# Nanobody substitutions against a bacterial SnoaL-like domain-containing protein

The target was a SnoaL-like domain-containing protein from bacteria.

Target sequence: MTPFDDPQAELAWMFLQSLCEGGDLDEGFALLSNDFTYWSIVTRTELDKKTFRRAVERRKQVFEVNIELIRCVNEGETVVVEGHCDGVSADRTRYDSPFVCIFETRDGMIISLREYSDTQSLAEVYPVACATPGRC

Starting nanobody (VHH), numbered sequentially rather than by an antibody scheme: QVQLVESGGGLVQAGGSLRLSCTASGRISAILLYAWFRQAPGKEREFLATVFVSSDRKYYMDSVKGRFTISRDKGKNTVYLQMDSLKPEDTAVYYCTAIISSDDYEYYWGQGTQVTVSS

Predicted structure:
């Protein structure tokens, strides 16, 4: 099954691609509800939509990423996306991480995202993302 | 602020076609996407389709994919929903919506237009 055969999976994948190199961040964030929340295993903190947008913008200033789909599974309005993320920082350090994203959707919009990825690989490329007080 | 006005609703027999139009006014340069929703009596509203203004990418729910087509007249601030192969279960009030560029990304809604499909 591909994201294009399942509308919730398609929605989730479209959003993830909007965060990547060449993606349109305004179009991506239009897919998120106003009460959207983001959680990541990296920081173990929950962000609102505005704070999450700023975090993505800061990451894009440091390095860009591309993603490849491994598989997508959904049940009702819950979508699980397994993928692989690649990027290279300005100093040519390579980021290479599998990830799992769990989305909740409602009415054609994404209401939450929980992201699981390799915290150690990210810290090697983007130490600032792991420098949050009390977090990685 | 954006105002949206739908038109083109009406009565049609099953298997028939209708084309809905939605004209936007106000801060139309700030619109990121248009979408269509519908709501049948006693049911929750249902998202149907979206078109992104900048990229012209389109996205459809399974219930309408292959039967409905969303499109825009880029010069006229008008969005359309072409509805083919209509079924009685498509009977609903259809709403045009838009999201503008802002911190909260809220939908702006039209007044709705009734579509009734008889068997």
């Amino acid at each position: 099954m591909t994201p294009f055969d399942d509308p919730q999976a398609e929605l989730a994948w479209m959003f993830l691609q909007s965060l990547c190199e060449g993606g349109d961040l305004d179009e991506g964030f239009a897919l998120l509800s106003n009460d959207f929340t983001y959680w990541s295993i990296v920081t173990r903190t929950e962000l609102d939509k505005k704070t999450f947008r700023r975090a993505v913008e800061r990451r894009k200033q440091v390095f860009e990423v591309n993603i490849e789909l491994i598989r997508c599974v959904n049940e009702g309005e819950t979508v699980v996306v397994e993928g692989h993320c690649d990027g290279v920082s300005a100093d040519r350090t390579r980021y290479d991480s599998p990830f799992v994203c769990i989305f909740e959707t409602r009415d054609g919009m994404i209401i939450s995202l929980r992201e699981y990825s390799d915290t150690q690989s990210l810290a090697e490329v983007y130490p600032v993302a792991c420098a949050t007080p009390g977090r990685c | 602020q954006v105002q949206l006005v739908e038109s083109g609703g009406g009565l049609v027999q099953a298997g028939g076609s209708l084309r809905l139009s939605c004209t936007a006014s106000g801060r139309i340069s700030a619109i990121l996407l248009y979408a269509w929703f519908r709501q049948a009596p006693g049911k929750e509203r249902e998202f149907l389709a979206t078109v992104f203004v900048s990229s012209d990418r389109k996205y459809y729910m399974d219930s309408v994919k292959g039967r409905f087509t969303i499109s825009r007249d880029k010069g006229k601030n008008t969005v359309y929903l072409q509805m083919d192969s209509l079924k009685p279960e498509d009977t609903a009030v259809y709403y045009c919506t838009a999201i503008i560029s802002s911190d909260d990304y809220e939908y702006y809604w039209g007044q709705g237009t009734q579509v009734t499909v008889s068997s």

All structures were computer models, and every effect on binding was predicted from them rather than measured.

## CDR2 and CDR1 at the target's helices

The first mutant carried R57→I in the binder's CDR2. All told, it was predicted to bind the target no differently from the starting design, which remained the baseline. R57 had packed against M14 on a target helix, and isoleucine did the same. Arginine has a hydrocarbon stretch beneath its charged tip, so either residue could plausibly give the methionine a nonpolar surface.

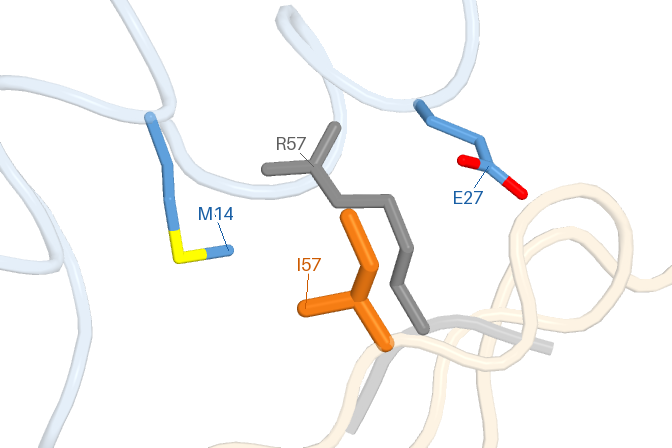
The binder's R57→I with target M14 and E27, showing the old side chain in gray, the new one in orange and target residues in blue. The close-ups each come from a single predicted structure, whose polar contacts are dashed; the description keeps to bonds found in a majority of the models.

With S55→Y applied, also in CDR2, predicted binding was greatly reduced, and the serine was kept. S55 had hydrogen-bonded to target E27 through both its backbone and its side chain. The tyrosine could not be placed with confidence, so its contacts were unknown. One possible explanation is that a small hydroxyl residue lets the loop approach the glutamate closely, whereas tyrosine holds its hydroxyl at the far end of a bulky ring.

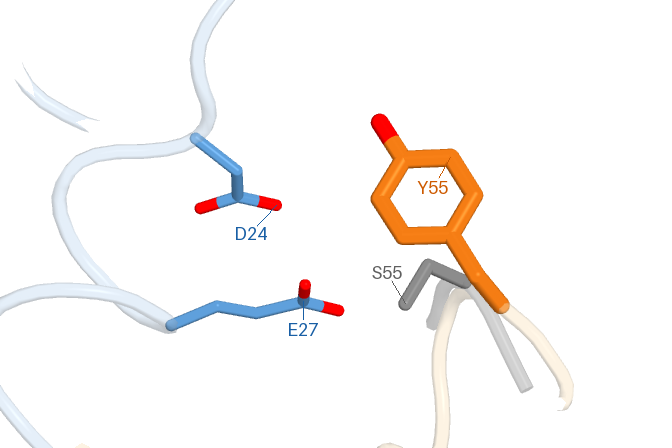
The binder's S55→Y with target D24 and E27.

The L32→I mutant, altered in CDR1, was predicted to bind more avidly than the baseline, and it replaced the starting design. L32 had rested on target D26 and A30, a helical turn apart. Isoleucine kept these contacts and added E27. The two side chains are isomers, so branching nearer the backbone probably gave a better fit to the helix. Binder Y59 also shifted, giving up its packing and hydrogen bond with target P7 to pack on L31 and hydrogen-bond to the backbone of G108. The gain may therefore not have been wholly local.

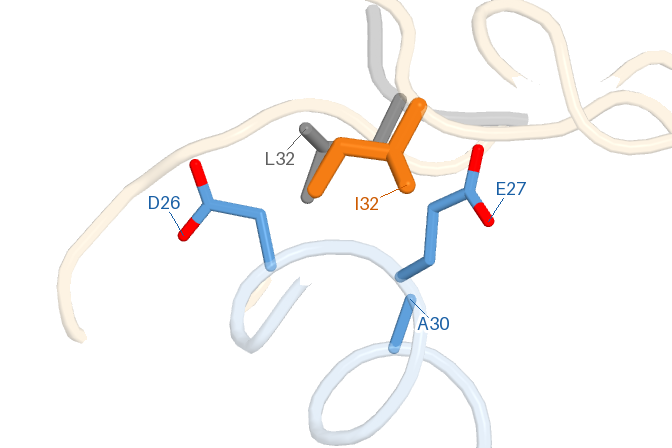
The binder's L32→I with target D26, E27 and A30.

In CDR2, S54→K appeared to improve predicted binding, and it joined I32 in the baseline. The serine had made a backbone hydrogen bond to target E27. Lysine instead formed a salt bridge with D24, in the target loop just before that helix. With D24, D26 and E27 close together, this surface is acidic, and a long, positively charged side chain seemed well suited to its edge. Binder Y59 meanwhile moved off target L31 and back onto P7.

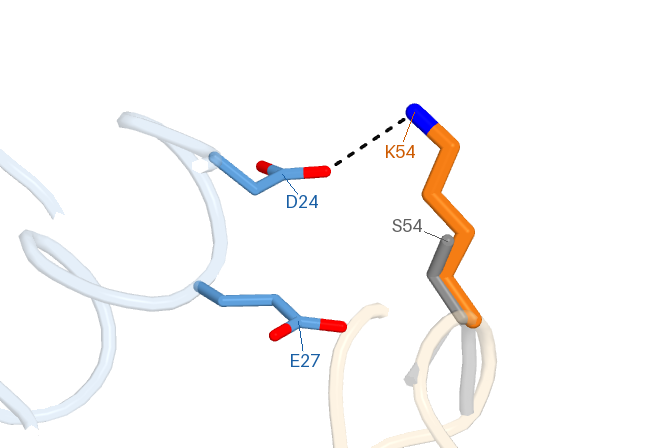
The binder's S54→K with target D24 and E27.

## The surfaces facing CDR3 and CDR1

The computed effect of D104→W, in CDR3, was negative, and the substitution was dropped. D104 had formed a salt bridge with K50 on a target helix. Tryptophan lost that pairing and lay against target N34, while the backbone of binder Y105 gained a hydrogen bond to the same asparagine. A large ring against a polar loop residue was apparently poor compensation for the charge pair.

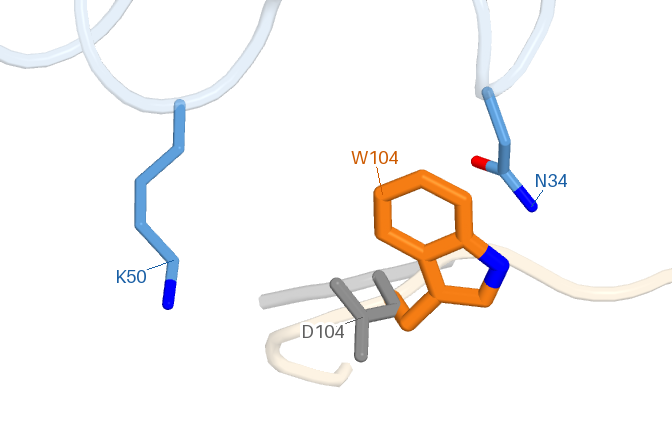
The binder's D104→W with target N34 and K50.

With I32→R in CDR1, the binder's modelled hold on the target loosened sharply, so isoleucine stayed. Arginine packed on target D26 and formed a salt bridge with it, but lost the isoleucine's contacts with E27 and A30. Binder Y105 also lost its hydrogen bond to D26. New polar contacts elsewhere, from binder K54, K65 and Y105 to target E27, E10 and N34 respectively, did not rescue the mutant. Even beside acidic residues, close nonpolar packing seemed to be worth more at this position than a complementary charge.

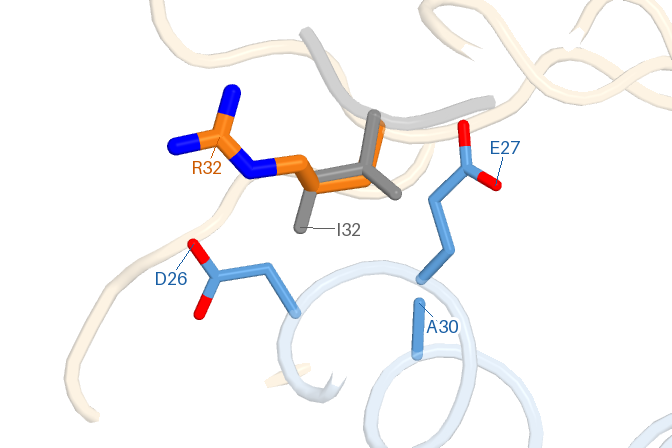
The binder's I32→R with target D26, E27 and A30.

The next mutant carried Y105→D in CDR3. On balance, it was expected to bind no differently from the baseline, and it was not adopted. The tyrosine had packed against target D26, F29, A30 and K49 and hydrogen-bonded to D26 and R53. Aspartate replaced all this with a salt bridge to K49 and a backbone hydrogen bond to N34. The charge pair may have offset the loss of the ring, showing that a well-connected residue need not be irreplaceable.

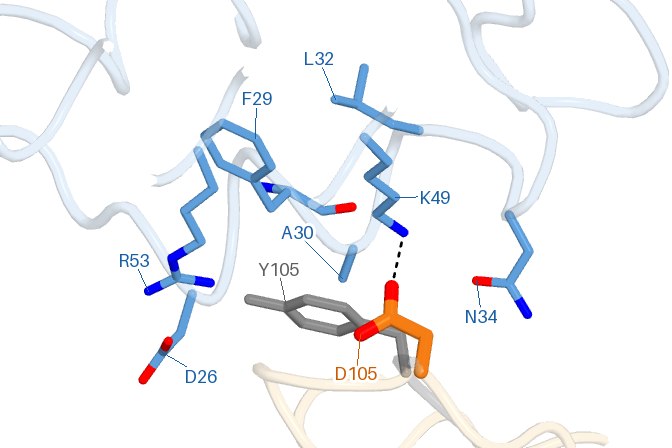
The binder's Y105→D with target D26, F29, A30, L32, N34, K49 and R53.

When Y105→Q was applied instead, predicted binding was maintained, and the baseline kept its tyrosine. Glutamine hydrogen-bonded to target K49 and to the backbone of A30, while its own backbone bonded to N34. Aromatic, acidic and neutral polar residues had thus performed alike. All engaged K49 in some way, which suggested that this site could be satisfied by either packing or polar contacts.

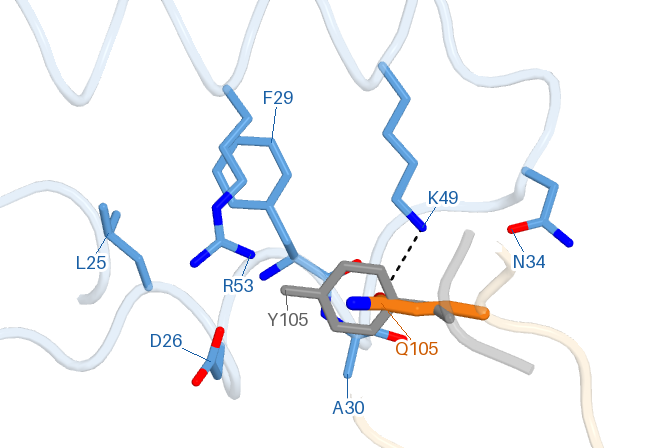
The binder's Y105→Q with target L25, D26, F29, A30, N34, K49 and R53.

The I32→H mutant, in CDR1, was predicted to bind far less avidly than the baseline and was set aside. Histidine touched only target D26, abandoning E27 and A30 as arginine had. Binder Y105 lost its hydrogen bonds to target D26 and R53. Binder S102 gained packing and a hydrogen bond with D26, and binder I99 settled onto target M109, but these were evidently not enough. A flat, polar ring probably could not follow the helix surface as isoleucine did.

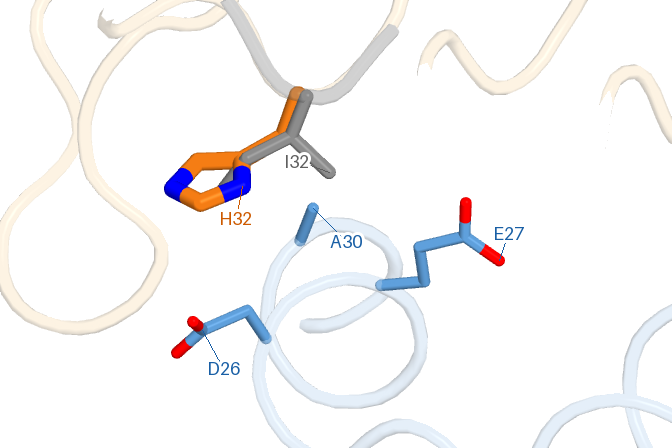
The binder's I32→H with target D26, E27 and A30.

In CDR3, D103→E appeared to have no effect on computed binding and was not carried forward. The aspartate had only grazed target K50, whereas the longer glutamate packed against it and formed a salt bridge. The contacts did not explain why this brought no gain. Possibly the lysine, already paired with binder D104, had little to offer another acid.

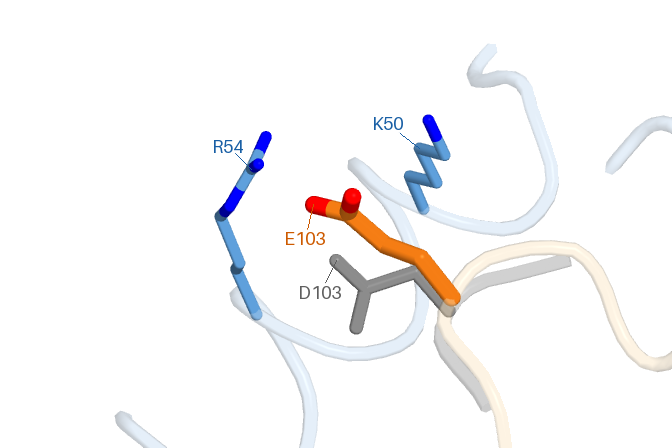
The binder's D103→E with target K50 and R54.

The predicted effect of I32→P in CDR1 was negative, and isoleucine was again retained. Proline kept the packing on target E27 and A30 but lost D26, and binder Y105 also lost its hydrogen bond to D26. Elsewhere, binder K54 gained a backbone hydrogen bond to E27, and binder I99 packed on target M109. The penalty was smaller than for arginine or histidine. Across the residues tried at position 32, the nonpolar ones that touched A30 fared better, and the best of them, isoleucine, also spanned both D26 and E27.

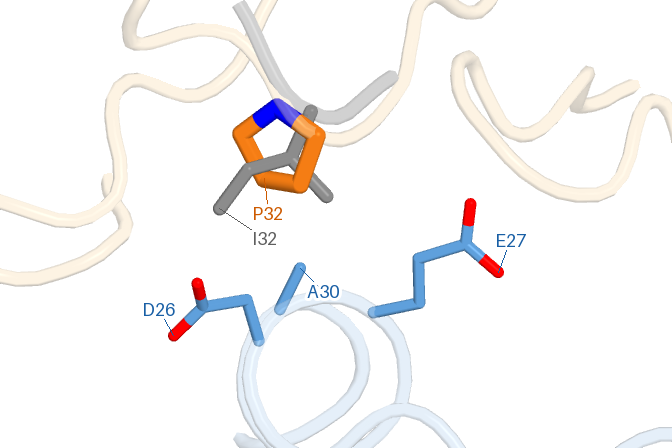
The binder's I32→P with target D26, E27 and A30.

## Nonpolar and charged contacts of CDR2 and CDR3

With Y59→I in CDR2, the binder's predicted hold on the target was unchanged, and the baseline stood. In that baseline, Y59 packed against target P7, L11 and G108. Isoleucine kept L11 and picked up M14 while losing P7 and G108. This largely hydrophobic patch seemed to accept a branched aliphatic side chain as readily as an aromatic one.

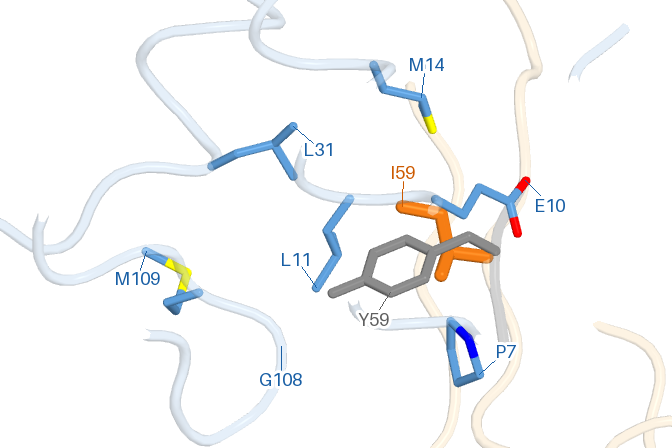
The binder's Y59→I with target P7, E10, L11, M14, L31, G108 and M109.

Another mutant carried S101→L in CDR3. Overall, it was predicted to bind the target more strongly, and it became the baseline, together with I32 and K54. Serine had scarcely reached target D26, but leucine packed against it. Binder Y105 now hydrogen-bonded to the backbone of D26 in place of its earlier bond to that residue, and its own backbone bonded to target N34. In the binder's framework, R45 gained a salt bridge with target D107. The larger side chain probably filled space beside the helix, although these accompanying changes may have contributed.

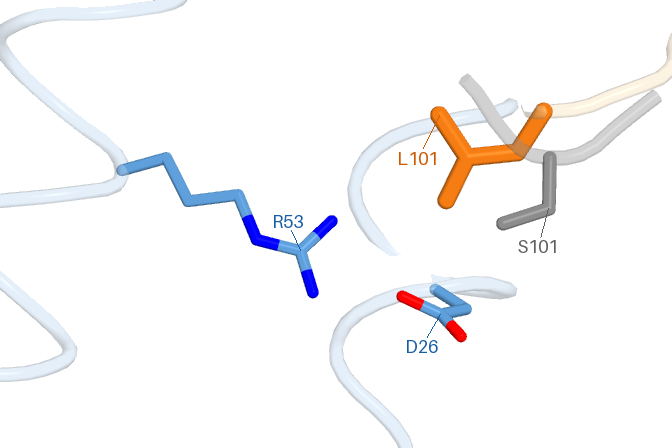
The binder's S101→L with target D26 and R53.

With R57→K applied in CDR2, binding was expected to be maintained, and arginine was left in place. Lysine lost the packing on target M14 and found no stable partner, and the bridge from binder R45 to target D107 disappeared too. Taken with the isoleucine mutant, this suggested that position 57 contributed little. It also cast doubt on how much the R45 bridge was worth.

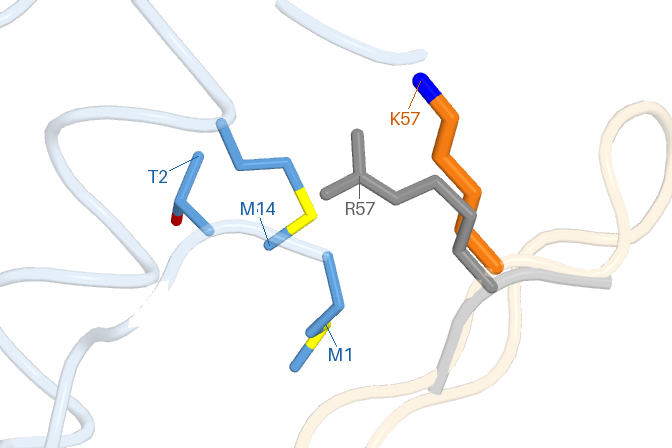
The binder's R57→K with target M1, T2 and M14.

The D104→E mutant, in CDR3, was expected to bind about as well as the baseline, which kept its aspartate. Glutamate preserved the salt bridge with target K50 and added packing against it, while binder K65 gained a bridge to target E10. Since either acid served and tryptophan had not, charge seemed to matter more here than side-chain length.

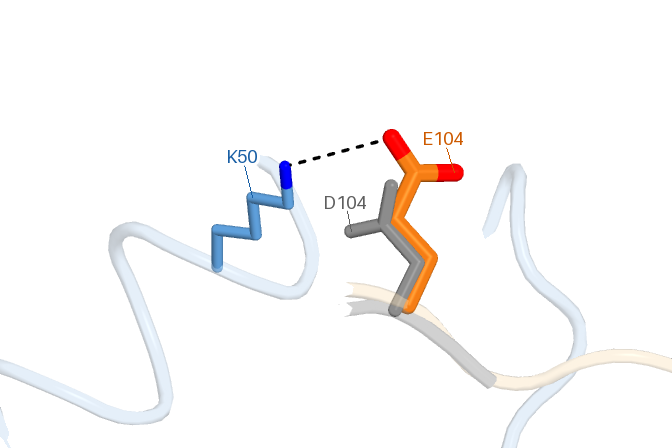
The binder's D104→E with target K50.

Also in CDR3, I99→Y appeared to impair modelled binding and was not kept. Isoleucine had made only marginal contact with target A30 and M109. Tyrosine packed on A30, but binder Y105 lost its packing on target F29 and A30 and its hydrogen bond to the backbone of D26. The new ring probably crowded Y105 off the helix. Unlike aspartate or glutamine at position 105, the displaced tyrosine gained no polar contacts in exchange.

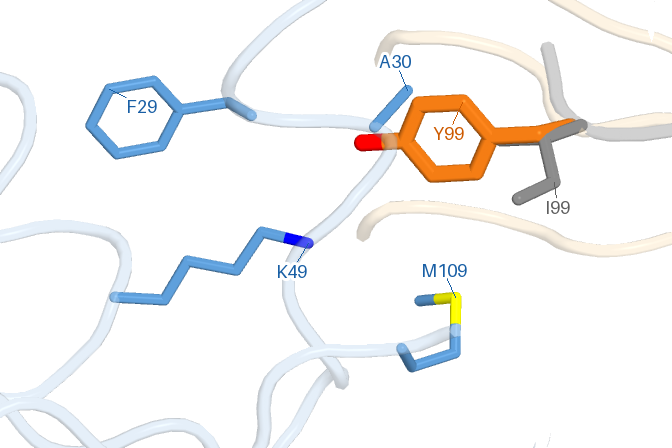
The binder's I99→Y with target F29, A30, K49 and M109.

## The assembled interface

The best design combined L32→I, S54→K and S101→L. It was predicted to bind far better than the starting nanobody, and its interface was modelled with confidence.

Final sequence: QVQLVESGGGLVQAGGSLRLSCTASGRISAIILYAWFRQAPGKEREFLATVFVKSDRKYYMDSVKGRFTISRDKGKNTVYLQMDSLKPEDTAVYYCTAIILSDDYEYYWGQGTQVTVSS

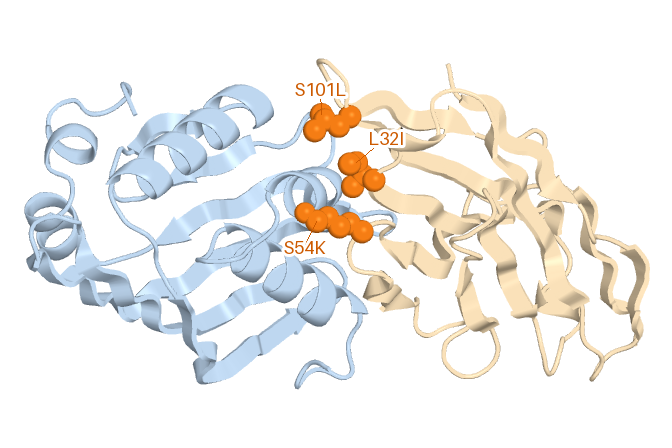
The whole final complex, with the target in pale blue, the binder in pale orange and side chains that differ from the start as orange spheres.

## What the target wants from a binder

The predictions favored close packing on the target helix bearing D26, E27 and A30. This called for a compact nonpolar residue at binder position 32, with isoleucine the best of those tried, and for leucine over serine at 101. Charge was favored around this patch, with lysine at binder position 54 for target D24 and either acid at 104 for target K50. At binder position 55, serine supplied hydrogen bonds to target E27.

Other positions were more permissive. Binder position 105 accepted tyrosine, aspartate or glutamine, each engaging target K49, and position 59 accepted tyrosine or isoleucine against target L11. The substitutions at 57 and 103 made little difference. Binder L33, F47, F52, M61, D62 and Y107 also touched the target but were never varied.

The predictions argued most strongly against arginine or histidine at binder position 32 and tyrosine at 55, and also against proline at 32, tyrosine at 99 and tryptophan at 104. On this surface, a new salt bridge or a larger side chain was not favored when it cost the packing on the target helix.